The target is an RNase H family protein from Lactobacillaceae, or possibly one domain of it.

Target sequence: MIKLYTDAGINTNQNIAAISYYIDDNENQYEHSENVKSESNHYLEFLALKKALEYLKDKHSNDILLIFTDSKILYDSINKNYAKSFQNILDEIMALLKDYPDYFIKEIRDKQNNHAHMLVHKQIYSKYK

The site is a patch of strands carrying Lys3, Leu66, Phe68, Phe104, Ile105 and Lys106. At its edges lie Asp102, the loop residues Met1, Asp63, Ile64 and Pro101, and the helical Tyr75 and Asn79.

The starting design is a 63-residue minibinder: QVDLNDPDAMVAYLERNGFSDEIVRRFAALVSVLEYFPGNPGEAEKVRRRIRRVFRRIVRARQ

Predicted starting complex, target first:
Amino acid sequence: MIKLYTDAGINTNQNIAAISYYIDDNENQYEHSENVKSESNHYLEFLALKKALEYLKDKHSNDILLIFTDSKILYDSINKNYAKSFQNILDEIMALLKDYPDYFIKEIRDKQNNHAHMLVHKQIYSKYK
Amino acid sequence: QVDLNDPDAMVAYLERNGFSDEIVRRFAALVSVLEYFPGNPGEAEKVRRRIRRVFRRIVRARQ
Repeated sequence: MIKLYTDAGINTNQNIAAISYYIDDNENQYEHSENVKSESNHYLEFLALKKALEYLKDKHSNDILLIFTDSKILYDSINKNYAKSFQNILDEIMALLKDYPDYFIKEIRDKQNNHAHMLVHKQIYSKYK
Repeated sequence: QVDLNDPDAMVAYLERNGFSDEIVRRFAALVSVLEYFPGNPGEAEKVRRRIRRVFRRIVRARQ
């Protein structure tokens, strides 16, 4: 089983945006954060998931995937396979998810996503100077 | 027969009937997903439906 946590954030005053993901596959833990082009906060939540799935693509594509997000829009969009403003990036995400016959998404509270939050916060703060 | 409302009974069925360790472990991991959907029934029921569908496919594929 792969547990995947994603997050994104933007400092709109400084125009600094970042995404993060944290992966626990029961044997190892992987974490990543990077600065990205500033976009709407909602779009960046999709981007975080897309980049995490791109990282996973050639590693272990046949495992059970459990996705945790604090983005209600991302959660709803994946469950419906519909995103009014974000359909293009949702289509890319759904194509990547085809490698996972058993995937699940759960909406979690911000405090339950603390590791991914701290990665984003640290990433934004390190560039903010 | 196996109670399809009891995921632990389904795991035990696969164990008793000589399904490979890989199949049993992967199915048990799928059953463990329910631990992440406590409380209100809609999401948990979607997970349970997936578990039953996968179980039936495993059993049918043997024959």

It meets the site through its second and third helices and the loop between them. All structures and binding effects here are computed, and none has been measured. Mutations are always in the binder, and each mutant is built on and compared with the best so far, the working design.

Leu30Ala + Ser32Arg + Phe37Leu is predicted to be very harmful. Leu30 originally lies against the target's Ile64, Asp102 and Phe104, and Phe37 against Leu66, Phe104 and Lys106, while Ser32 only grazes Met1. The mutant cannot be placed reliably, perhaps because both hydrophobic side chains shrink together.

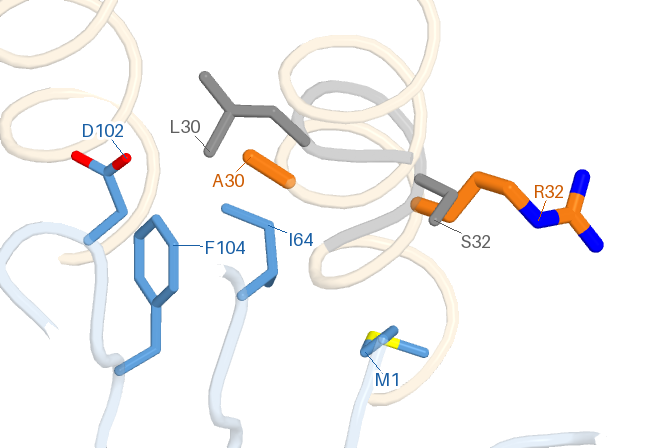
Leu30Ala and Ser32Arg, with old side chains gray, new ones orange, and the target's Met1, Ile64, Asp102 and Phe104 blue. Throughout, dashed lines are the polar contacts of just the one model drawn; some don't hold up in repeat predictions, and the text doesn't count them.

Arg26Tyr + Ala44Gln + Val54Thr is predicted to help, and becomes the working design. In helix 2, Arg26 gives up a salt bridge to the target's Asp102 and a hydrogen bond to the Asn62 backbone. The tyrosine instead rests against Asp63, Ile64 and Asp102, hydrogen-bonding to the last. Thr54, in helix 3, also bonds to Asp102, which valine only brushed. Gln44 makes no lasting contact, so the new hydroxyl-bearing residues are the likelier contributors.

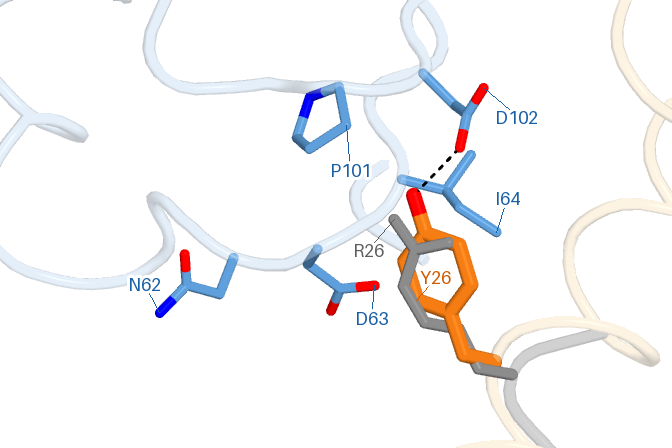
Arg26Tyr with the target's Asn62, Asp63, Ile64 and Asp102.

The prediction for Tyr36Gln + Glu43Gly + Arg57Leu is harmful. Tyr36, in helix 2, spreads across the target's Met1, Lys3, Leu66 and Phe68; glutamine retains only Leu66 and a backbone hydrogen bond to Lys106. In helix 3, Gly43 loses the hydrogen bond to Tyr75, and Leu57 loses faint contact with Pro101 and Asp102.

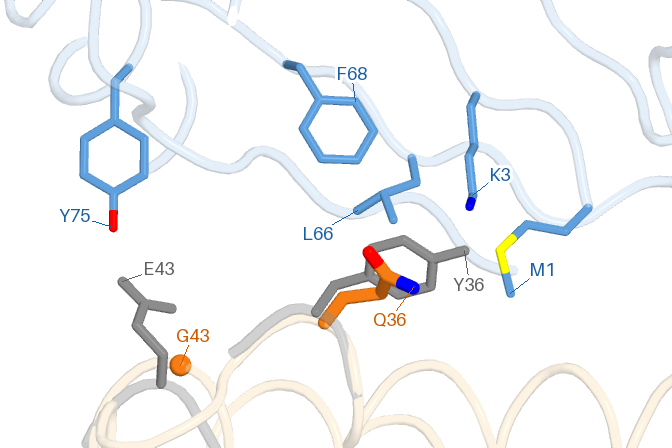
Tyr36Gln and Glu43Gly with the target's Lys3, Leu66, Phe68 and Tyr75.

Tyr26Arg + Val33Leu + Tyr36Glu is predicted to do great harm, leaving no trustworthy placement. It removes both interface tyrosines and enlarges Val33, which sits against the target's Phe104. A carboxylate may suit Leu66 and Phe68 poorly, even with lysines nearby.

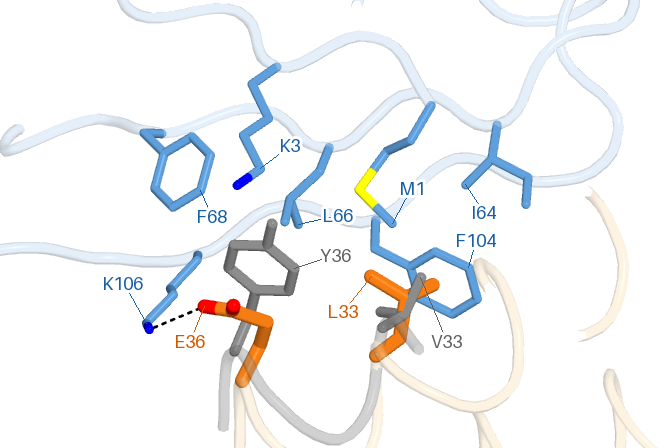
Tyr36Glu and Val33Leu with the target's Lys3, Leu66, Phe68 and Phe104.

For Leu30Gln + Val47Ile + Arg57Asp, the predicted effect is severely harmful. Gln30 keeps the target's Ile64 and hydrogen-bonds to Asp102 but leaves Phe104, a plausibly poor exchange for hydrophobic cover. Ile47 meets Phe104 as valine did, and Asp57 makes no lasting contact. The binder's Tyr26 also slips from Asp63 and Asp102 toward Pro101.

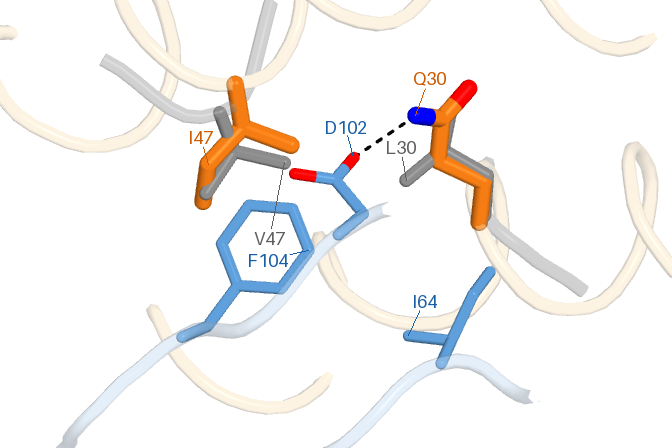
Leu30Gln and Val47Ile with the target's Ile64, Asp102 and Phe104.

Glu43Asp is predicted to be harmless, though no improvement, so the working design stands. The shorter acid still hydrogen-bonds to the target's Tyr75. Elsewhere, the binder's Phe37 gains Phe104 and Ile105, while Tyr36 loses Met1.

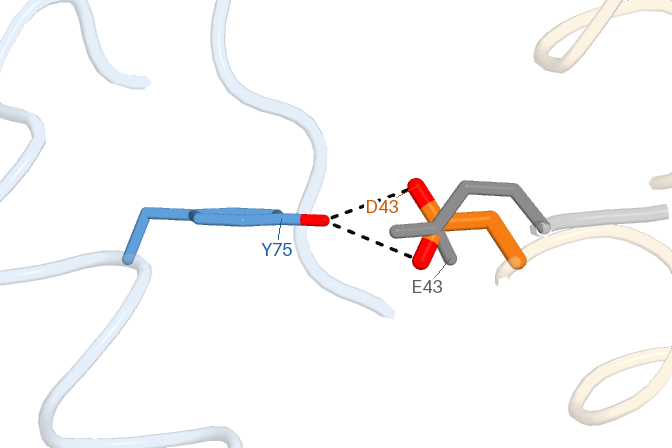
Glu43Asp with the target's Tyr75.

Phe37Lys + Arg50Val + Arg57Val comes out as very harmful in the prediction. The binder shifts position: Lys37 abandons the target's Leu66 and Lys106 for a backbone hydrogen bond with Tyr75, and Val50 moves from Phe104 to Ile64 and Asp102. Val57 makes no lasting contact, and Tyr26 loses Ile64 and Asp102. Losing the loop's aromatic ring may let the binder slide.

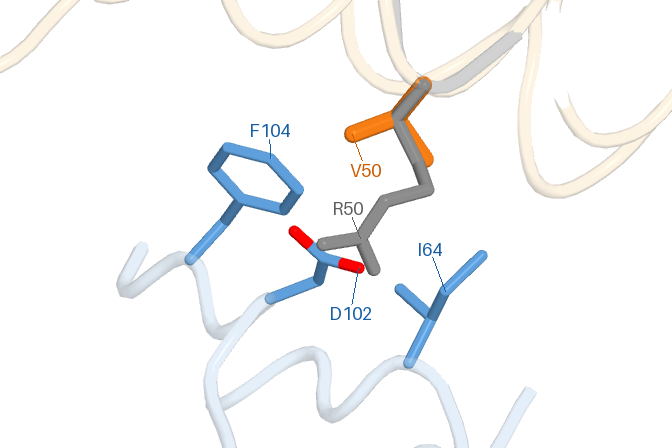
Arg50Val with the target's Ile64, Asp102 and Phe104, the old binder overlaid on the new pose.

Arg50Ala is predicted to be helpful and is carried forward. This helix 3 arginine reached the target's Pro101 and Asp102 at the start, but in the working design engages only Phe104, which alanine also manages. The binder's Phe37 gains Phe104 and Ile105, though it did so with Glu43Asp without benefit. Shedding a long, charged side chain beside an aromatic ring may be the real advantage.

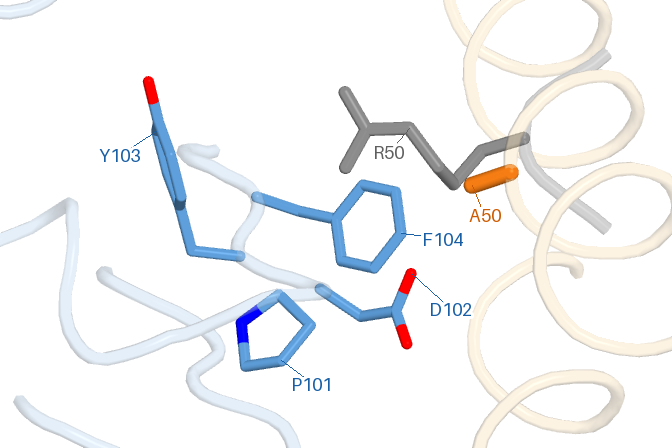
Arg50Ala with the target's Pro101, Asp102 and Phe104.

With Tyr26Leu + Ala29Pro + Thr54Ser, the predicted effect is harmful. Leu26 loses tyrosine's contacts with the target's Asp63, Ile64 and Asp102, and Ser54 fails to hold Asp102 despite its hydroxyl. Pro29 skims Met1 and Ile64 as alanine did, but may strain helix 2.

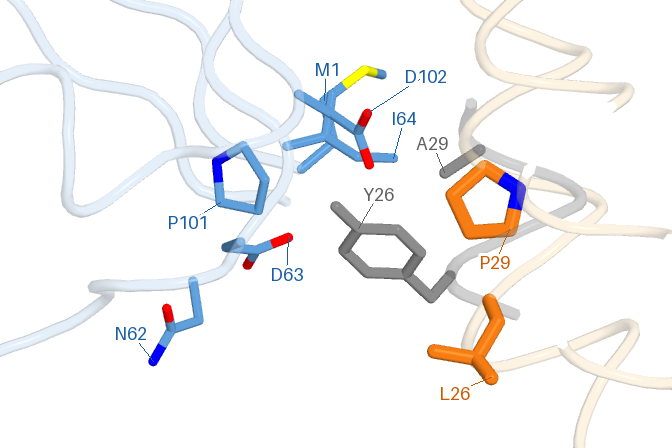
Tyr26Leu and Ala29Pro with the target's Met1, Asp63, Ile64 and Asp102.

Leu30Phe + Ala50Gly + Arg53Val is expected to be strongly harmful. Phe30 meets the same target residues as leucine, but Gly50 loses Phe104 and may loosen helix 3. Val53 forfeits the arginine's salt bridge to Asp102 and hydrogen bond to the Pro101 backbone.

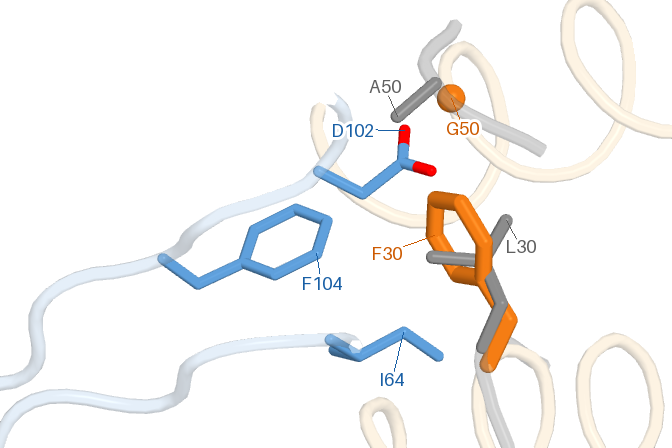
Leu30Phe and Ala50Gly with the target's Ile64, Asp102 and Phe104.

Great harm is predicted for Leu30Ile + Phe37Leu + Thr54Gly, which has no dependable docking position. Positions 30 and 37, both against the target's Phe104 beforehand, stay hydrophobic, so shape may matter there. Glycine, however, also removes the side chain that bonded to Asp102.

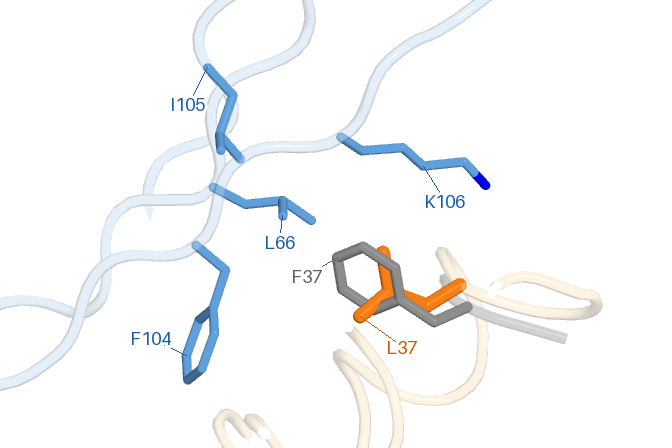
Phe37Leu with the target's Leu66, Phe104, Ile105 and Lys106.

Val2Pro + Ala29Thr + Glu43Asp is predicted to be helpful, giving a new working design. Thr29 settles against the target's Met1 and Ile64, which alanine hardly reached. Position 2, in a loop, has no lasting contact either way, and Asp43 keeps the bond to Tyr75. Since Glu43Asp alone was neutral earlier, threonine's extra bulk is the likeliest explanation, although it is not isolated.

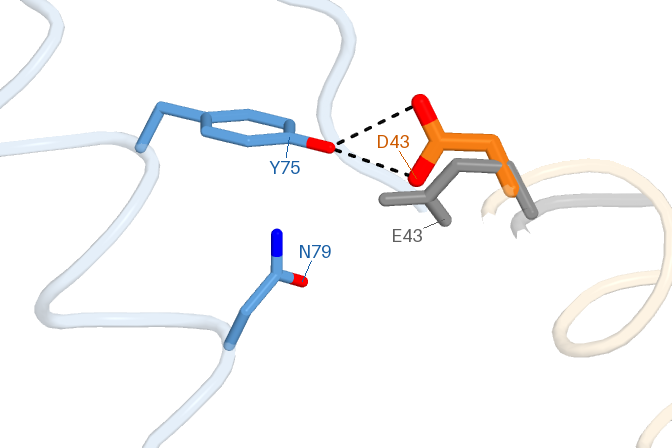
Glu43Asp with the target's Tyr75 and Asn79.

Tyr36His + Ala50Val + Arg57Ala is predicted to do harm. The smaller histidine ring keeps the target's Leu66 and the backbone bond to Lys106 but misses Met1, Lys3 and Phe68. Val50 still meets Phe104, while Ala57 loses the salt bridge that arginine now makes with Asp102.

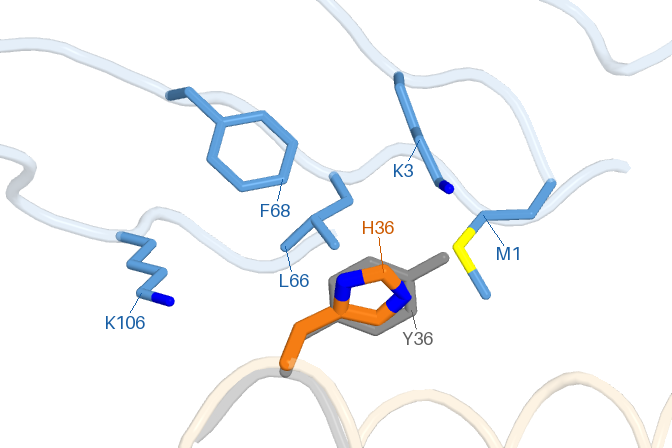
Tyr36His with the target's Met1, Lys3, Leu66, Phe68 and Lys106.

On its own, Tyr26Glu is harmful by prediction. Glutamate only brushes the target's Ile64, losing Asp63 and Asp102, whose charges probably repel it. The damage spreads: the binder's Thr29 loses Met1, and Thr54 and Arg57 release Asp102.

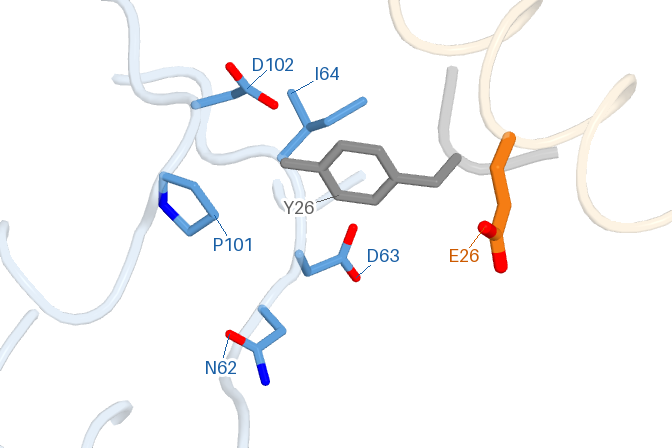
Tyr26Glu with the target's Asp63, Ile64 and Asp102.

Tyr36Gly is likewise predicted to be harmful. Glycine leaves the target's Met1, Lys3, Leu66 and Phe68 and only skims Lys106. The binder's Val33 and Phe37 pick up Leu66 and Phe68 respectively, but apparently cannot replace the tyrosine.

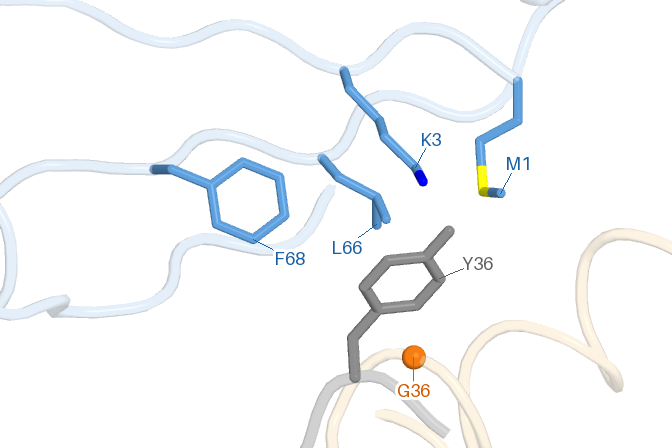
Tyr36Gly with the target's Met1, Lys3, Leu66 and Phe68.

The predicted result of Thr29Phe + Lys46Trp + Ala50His is very harmful. Phe29 makes only glancing contact with the target's Met1 and Ile64, and Trp46, in helix 3, loses lysine's hydrogen bond to Asn79. His50 keeps Phe104 and bonds to Asp102, yet the binder's Phe37 loses Leu66 and Ile105. The added bulk may prevent close seating.

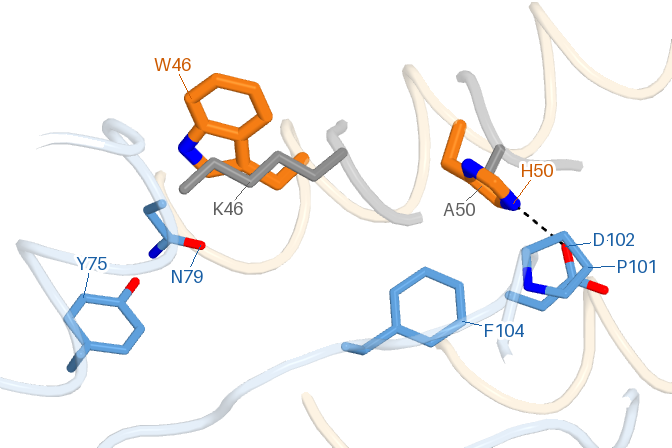
Ala50His and Lys46Trp with the target's Asn79, Asp102 and Phe104.

The best design overall carries Val2Pro + Arg26Tyr + Ala29Thr + Glu43Asp + Ala44Gln + Arg50Ala + Val54Thr. It is predicted to be far better than the start, with a confidently modelled interface.

Final sequence: QPDLNDPDAMVAYLERNGFSDEIVRYFATLVSVLEYFPGNPGDQEKVRRAIRRTFRRIVRARQ

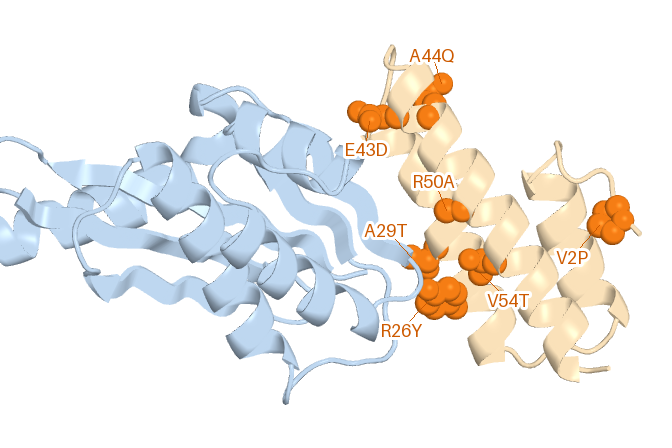
The final complex, with the target pale blue, the binder pale orange, and side chains that differ from the start as orange spheres.

The predictions favor a hydrophobic center with polar edges. The binder's Leu30, Val33, Phe37, Val47 and Ala50 surround the target's Phe104, with alanine preferred to arginine at 50. Tyrosine suits position 36, spanning Met1, Lys3, Leu66 and Phe68, and position 26, where it combines packing with a hydrogen bond to Asp102. Thr54, Arg53 and Arg57 also engage that aspartate. At the margins, Thr29 fits against Met1 and Ile64, either acid at 43 bonds to Tyr75, and Lys46 reaches Asn79.

The clearest things to avoid are glutamate at 26 and glycine at 36, each tested alone. The predictions also disfavor replacing Leu30 or Phe37 and adding bulky rings at 29, 46 or 50, though that evidence comes only from combined mutations.